Two tryptophans stand side by side at the heart of this site, offering a binder a broad aromatic surface with charged residues close by. They belong to the bacterial ribosomal protein bL17, here from Metamycoplasma arthritidis, a component of the large ribosomal subunit.

Target sequence: MANPKQVFRRNTEWWNHVERSLVTDLLIHGEIKTTLERAKRIKSKAEKMITLGKLNTLASRRQALKYLRLIPSKVANKDSVQYLFDTIAPKYKNRAGGYTRIIKIQNRAGDNAKMALIQLV

The binder is a 67-residue minibinder that meets the target mainly through its first and third helices.

Starting binder sequence: SREEEVHELKKKAAMLLLQYIRGLAPDPEETKRRLYATIEEARRVAGGIKGALADLKEMEDMVAVNE

Structure prediction before any mutation:
């Protein structure tokens, strides 16, 4: 049995930071480009955030605050959590799920990793 | 240690990657150049650390997606 306590967690810290920023960008701007592998995780996280926004409780707001990043943009004249709860989530009040979609795209370079576009539905 | 050095280089690369992707870099071409240089240095220091090489390749892929 392996001893997992010495896994160097710092090796993934930088993707958590990037991931949270990209999820925030997706919610604010409605669309992002990333690799296909990362797109699946970003889709999952974004849909969880929208579900939190639909619940609209103090607990769900706290969870969103822990995850989302502030975005310096005029669209986020409010912080990102306020935008999620006041603007994004209400659009989906009558939809049970599937708030995003992944579209595979091909990079012009041709031999790079598979790429994807993620959009709010 | 090498692992700590690779970790710090990956953090630097992640910051540059986000600046580039989000269009926040004052000079996008210089930011991209610095990002690739940081990735190359991290790759050299990482040697046989498997997870590090895969992560560095992913960063390169993210740059390509946004070129």
């Amino acid at each position: 049995m392996a001893n997992p306590k010495q896994v160097f967690r710092r090796n993934t810290e930088w993707w958590n930071h990037v991931e949270r920023s990209l999820v925030t960008d997706l919610l604010i701007h409605g669309e992002i480009k990333t690799t296909l592998e990362r797109a699946k995780r970003i889709k999952s996280k974004a849909e969880k955030m929208i579900t939190l926004g639909k619940l609209n409780t103090l607990a769900s707001r706290r969870q969103a605050l822990k995850y989302l990043r502030l975005i310096p943009s005029k669209v986020a004249n409010k912080d990102s959590v306020q935008y999620l709860f006041d603007t994004i989530a209400p659009k989906y009040k009558n939809r049970a799920g599937g708030y995003t979609r992944i579209i595979k795209i091909q990079n012009r370079a041709g031999d790079n990793a598979k790429m994807a576009l993620i959009q709010l539905v | 240690s090498r692992e700590e050095e690779v970790h710090e280089l990956k953090k630097k690369a992640a910051m540059l990657l986000l600046q580039y992707i989000r269009g926040l870099a004052p000079d996008p071409e210089e930011t991209k150049r610095r990002l690739y240089a940081t990735i190359e240095e991290a790759r050299r220091v990482a040697g046989g650390i498997k997870g590090a090489l895969a992560d560095l390749k992913e960063m390169e892929d993210m740059v390509a997606v946004n070129e």

The tryptophans are the target's W14 and W15. In the starting model, binder residues K10, A14, D55 and M59 lie against W14, while E58 and M62 reach W15. Further along the first helix, L18 sits on the target's H17, V18 and S21, and R22 forms a salt bridge with its D25. At the other end of the third helix, V65 covers the target's K33, T34 and M115. Everything here, shapes and outcomes alike, is inferred from predicted structures; nobody has measured any binding.

## Trial 1: E3→Q + E58→K

With E3→Q + E58→K in place, the binder is predicted to underperform the running best by a wide margin, so the starting design stays. E3, on helix 1, has no steady contact with the target. E58, on helix 3, packs against the target's W15 and forms a salt bridge with its R38, despite having the like-charged E37 nearby. Lysine reverses the charge, which probably sets it against R38. The model finds no dependable placement for the variant, and the pair leaves the two effects unseparated.

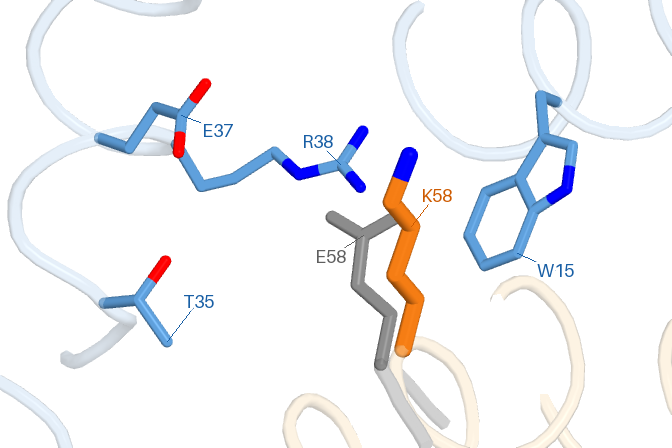
Close-up of E58→K, with the old side chain in gray, the new one in orange and the target's W15, T35, E37 and R38 in blue. Each close-up shows one of several predicted models, with close polar atoms joined by dashes; the discussion ignores those that don't recur across predictions.

## Trial 2: E58→I

Binding with E58→I is predicted to worsen greatly, and the running best is unchanged. This replacement tests position 58 alone. Isoleucine could still offer a greasy surface to the target's W15, but it has no charge with which to hold R38. Losing that salt bridge is a likely reason for the drop, and one that suits lysine here as well. No trustworthy pose emerges to show more.

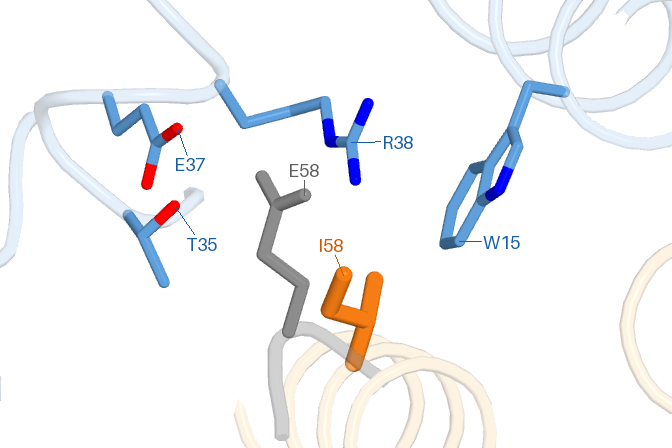
Close-up of E58→I beside the target's W15, T35, E37 and R38.

## Trial 3: K10→L + E58→K

Binding to the target is what is examined for the K10→L + E58→K variant, and the predicted result is a large loss relative to the running best, which carries on as before. K10, on helix 1, lies along the target's W14, and leucine would be a greasier partner for that ring. E58 again gives up its negative charge facing R38, which may be enough to explain the loss. Leucine at position 10 therefore gets no clear verdict, since the model cannot place this binder reliably.

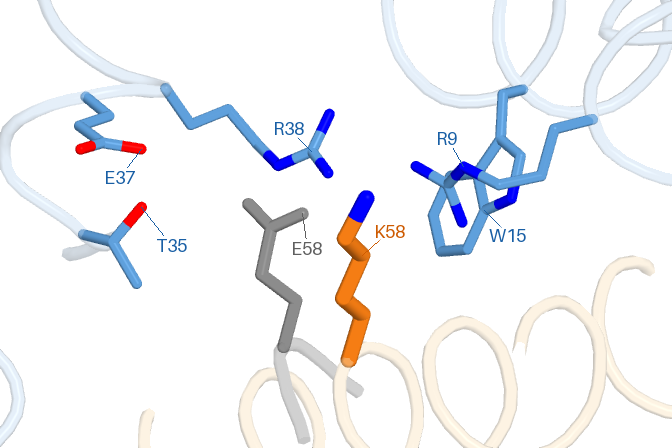
Close-up of E58→K with the target's R9, W15, T35, E37 and R38.

## Trial 4: L18→N

With L18→N in place, the binder is expected to fall far short of the running best, which is kept. L18 sits mid-helix 1 and packs on the target's H17, V18 and S21. Asparagine is similar in length but polar, so it probably makes a poor partner for V18. The prediction no longer settles on one position for the binder.

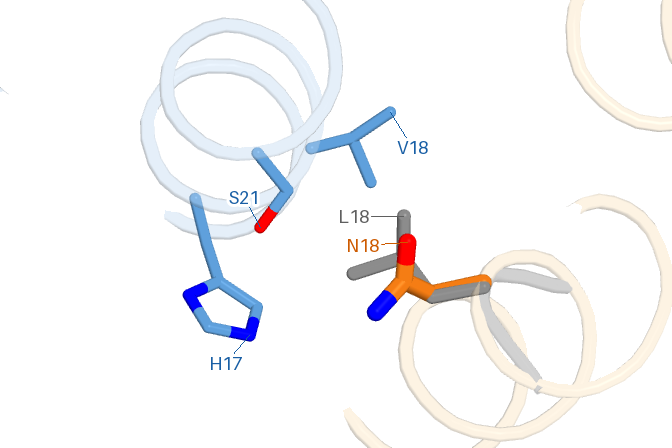
Close-up of L18→N, laid onto the earlier design's pose, with the target's H17, V18 and S21.

## Trial 5: M62→S

Binding with M62→S worsens sharply by prediction, and the running best stands. M62, on helix 3, reaches across the target's W15, T34 and T35. Serine is much shorter and polar, so it likely leaves much of that surface uncovered. The modelled complex loses its definition.

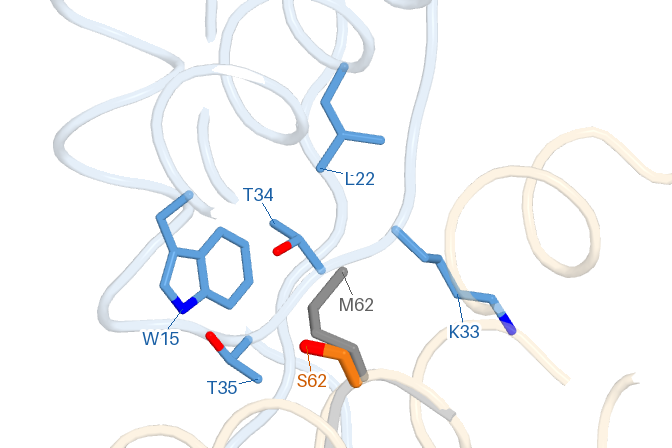
Close-up of M62→S, laid onto the earlier design's pose, with the target's W15, L22, K33, T34 and T35.

## Trial 6: M59→S + A64→I

Binding to the target is again the question for the M59→S + A64→I variant, and the computed result is a large loss relative to the running best, which does not change. M59, on helix 3, packs on the target's W14; A64, further along, has no steady contact. Serine would cover less of the tryptophan, a plausible cause, but the bulkier isoleucine arrives at the same time. With no reliable pose, the blame cannot be divided.

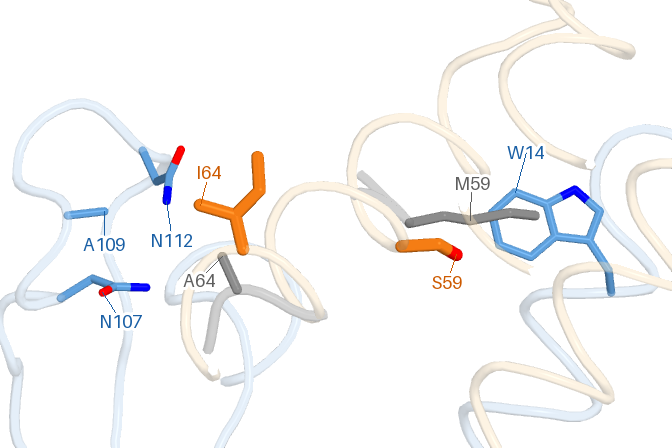
Close-up of M59→S and A64→I, laid onto the earlier design's pose, with the target's W14, N107, A109 and N112.

## Trial 7: K10→G

With K10→G in place, the binder is predicted to outperform the running best, and it becomes the new one. Lysine's packing on the target's W14 gives way to a slight touch from glycine on F8 and W14. The whole pose shifts: the binder's A52 now packs on F8, and D55 reaches W15. Perhaps removing a long side chain lets the two surfaces settle differently, since position 10 itself makes less contact than before.

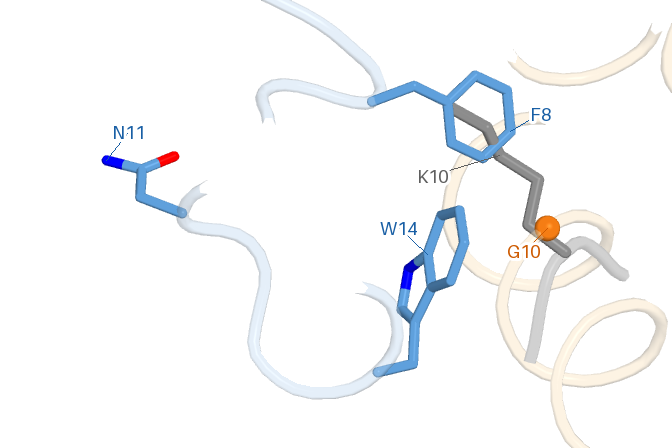
Close-up of K10→G with the target's F8, N11 and W14.

## Trial 8: H7→Y + A14→V

Binding with H7→Y + A14→V is predicted to improve, and both replacements join G10 in the running best. After the previous shift, H7 only grazes the target's F8, T12 and W14. Tyrosine in its place packs on N11, E13 and W14 and hydrogen-bonds to E13. One helix turn pair further on, V14 keeps alanine's packing on W14 and adds H17, while the binder's R22 gains packing on D25. Larger side chains probably cover more of the target here, though the two replacements are not tested apart.

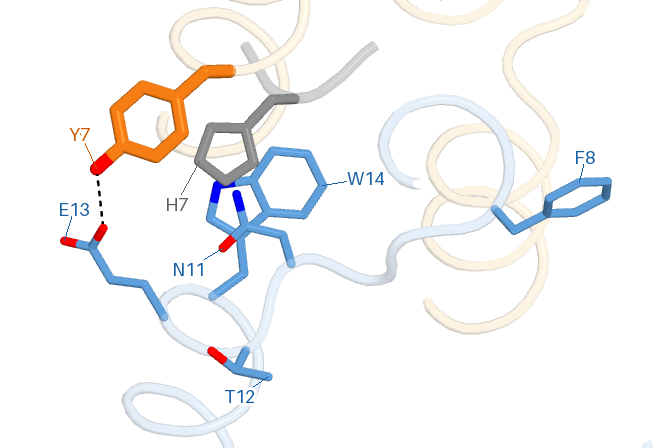
Close-up of H7→Y with the target's F8, N11, T12, E13 and W14.

## Trial 9: V14→E

Binding to the target is tested for the V14→E variant, and the predicted result is a large loss relative to the running best, which keeps its valine. V14 packs on the target's W14 and H17. Glutamate brings a negative charge to a spot that a small greasy side chain fills, a likely mismatch. The model offers no firm placement.

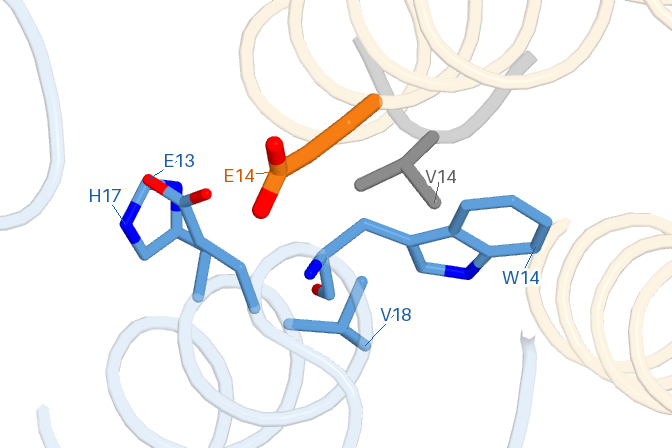
Close-up of V14→E with the target's E13, W14, H17 and V18.

## Trial 10: M62→V + A64→I

With M62→V + A64→I in place, the binder is predicted to underperform the running best by a large margin, and neither replacement is kept. In the current pose M62 packs on the target's W15, while A64 still has no steady contact. Valine is greasy but shorter than methionine, so reduced reach may matter, as it may for serine. Isoleucine at position 64 could also contribute, and the uncertain pose does not settle the point.

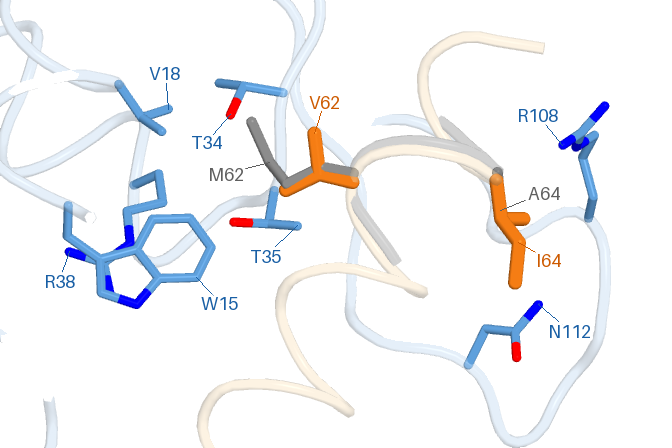
Close-up of M62→V and A64→I, laid onto the earlier design's pose, with the target's W15, V18, T34, T35, R38, R108 and N112.

## Trial 11: R22→H

Binding with R22→H is expected to worsen greatly, so arginine remains in the running best. R22, near the end of helix 1, packs on the target's S21 and D25 and forms a salt bridge with D25. Histidine is shorter and often uncharged, so it probably holds that acid less well. The binder's position can no longer be predicted with confidence.

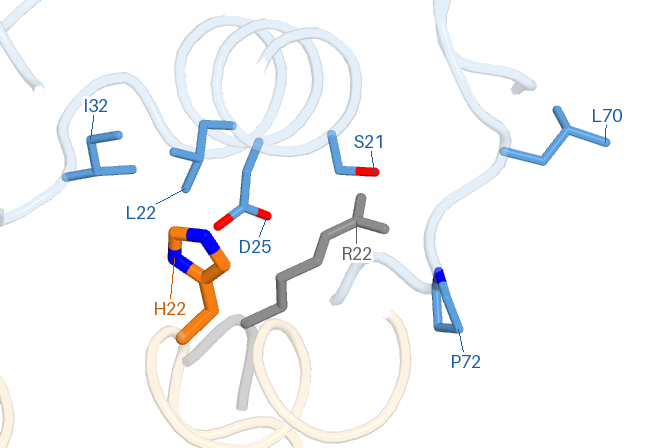
Close-up of R22→H with the target's S21, L22, D25, I32, L70 and P72.

## Trial 12: L18→F

Binding to the target is assessed for the L18→F variant, and the modelled result is a large loss relative to the running best, which retains leucine. L18 still packs on the target's H17, V18 and S21. Phenylalanine is nonpolar too, but bulkier and flat, so its size is the likelier problem. The pose becomes unreliable.

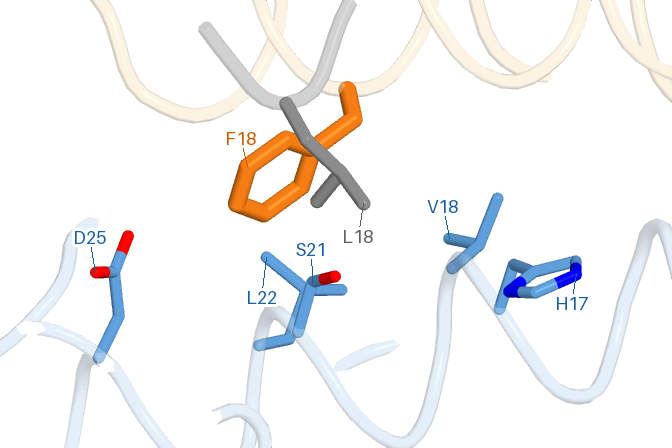
Close-up of L18→F with the target's H17, V18, S21, L22 and D25.

## Trial 13: L17→I + L24→M

With L17→I + L24→M in place, the binder is predicted to fall far behind the running best, which stays put. L17, on helix 1, loses its faint touch on the target's V18. In the loop that follows, M24 packs on P72 just as L24 does. Elsewhere the binder even gains contacts: V6 packs on F8, the backbone of Y7 hydrogen-bonds to W14, and E58 hydrogen-bonds to T35. These contacts do not explain so large a drop.

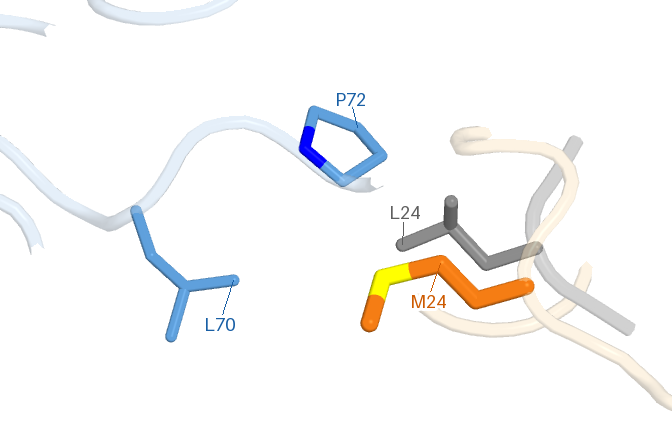
Close-up of L24→M with the target's L70 and P72.

## Trial 14: G51→A

Binding with G51→A worsens by prediction, clearly though not drastically, and glycine is kept. G51, on helix 3, lightly touches the target's V7, R9 and R10; alanine touches only F8. Away from the replacement, the binder's Y7 loses its hydrogen bond to E13 and L18 loses its packing on S21. Even one added methyl group may be too much bulk at this close approach.

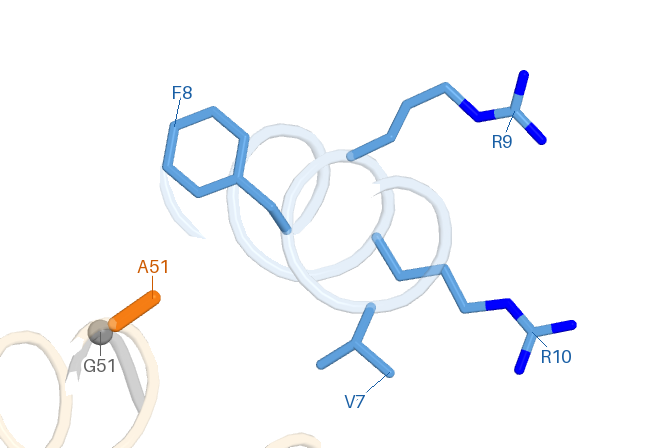
Close-up of G51→A with the target's V7, F8, R9 and R10.

## Trial 15: I21→F + E67→Y

Binding to the target is examined for the I21→F + E67→Y variant, and the predicted result is a large loss relative to the running best, which is unchanged. I21, on helix 1, only brushes the target's L22, and E67, at the tail of the chain, has no steady contact. Both replacements are large aromatics. With so little contact beforehand and no dependable pose afterwards, the cause stays open.

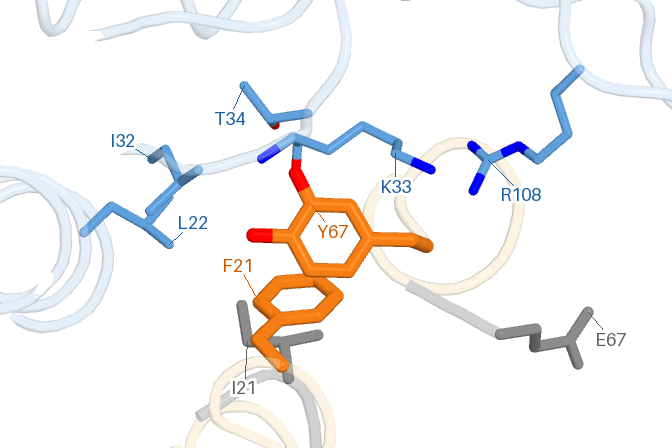
Close-up of I21→F and E67→Y with the target's L22, I32, K33, T34 and R108.

## Trial 16: R22→Y

With R22→Y in place, the binder is predicted to underperform the running best by a wide margin, and arginine stays. Tyrosine is large enough to pack, but it has no positive charge for the target's D25. Losing the salt bridge is the likely reason, in keeping with histidine at the same position. No settled pose is found.

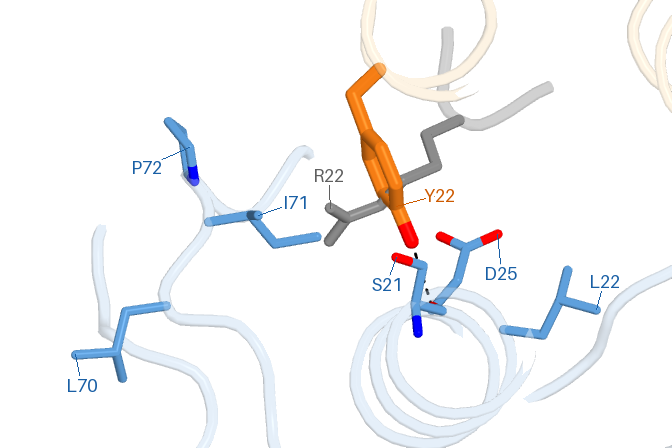
Close-up of R22→Y with the target's S21, L22, D25, L70, I71 and P72.

## Trial 17: G51→D + D55→E

Binding with G51→D + D55→E is predicted to worsen greatly, and the running best is retained. D55, on helix 3, forms a salt bridge with the target's R10 and hydrogen bonds to W15 and the backbone of N11. Glutamate has the same charge but is longer, and it keeps only packing, on N11 and W14. D51 merely grazes F8, and the binder's R22 no longer packs on D25. New packing on W14 from V6 and L56, plus a hydrogen bond from Y7's backbone, does not make up for this. The lost polar contacts may matter most, but the pair is not separated.

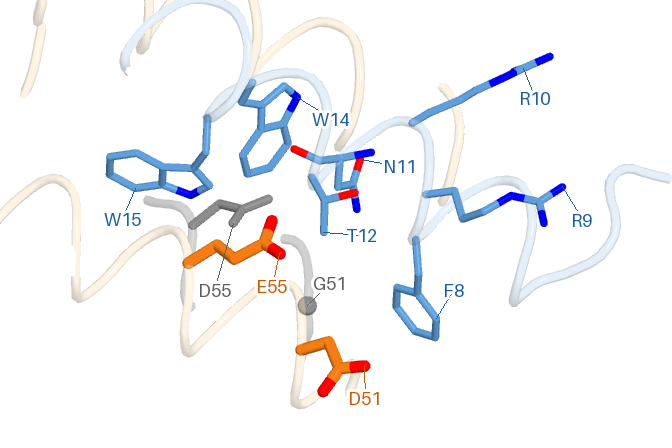
Close-up of G51→D and D55→E with the target's F8, R9, R10, N11, T12, W14 and W15.

## The final design

The overall best is the starting binder with H7→Y, K10→G and A14→V, predicted to bind far better than the start.

Final binder sequence: SREEEVYELGKKAVMLLLQYIRGLAPDPEETKRRLYATIEEARRVAGGIKGALADLKEMEDMVAVNE

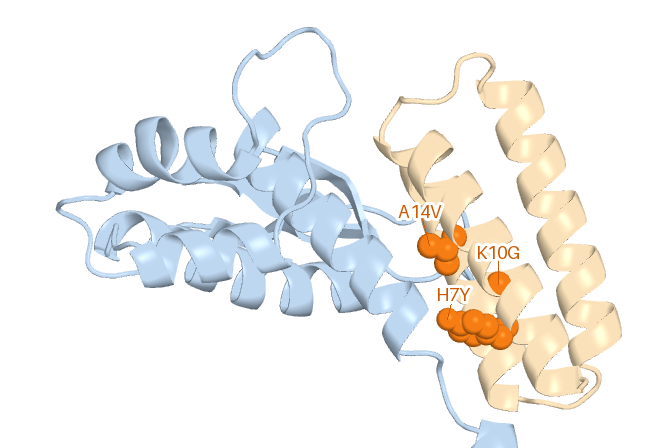
The whole final complex, with the target in pale blue, the binder in pale orange and the side chains that differ from the start as orange spheres.

## What this target wants from a binder

The predictions favor a binder that covers the target's tryptophans with nonpolar side chains and places charges precisely around them. On helix 1, position 18 wants leucine: polar asparagine and bulky phenylalanine both fail alone. Position 22 wants arginine for the target's D25, since neither histidine nor tyrosine serves. Position 14 suits a small nonpolar residue and rejects glutamate, while glycine at position 10 is favored over lysine. Tyrosine at position 7 looks helpful beside E13 and W14, but its gain is shared with V14.

On helix 3, position 58 wants an acid facing R38; isoleucine fails alone, and lysine fails in both pairs that include it. Position 62 wants methionine's reach over W15, clearly over serine and less certainly over valine. Position 51 favors glycine over alanine. Keeping D55 and M59 is the cautious choice, though each is replaced only alongside another residue.

What to avoid, then, is charge against W14 at position 14, loss of the charges that meet R38 and D25, and extra bulk at positions 18 and 51. Positions 17, 21, 24, 64 and 67 change only in pairs, so their own preferences remain unknown.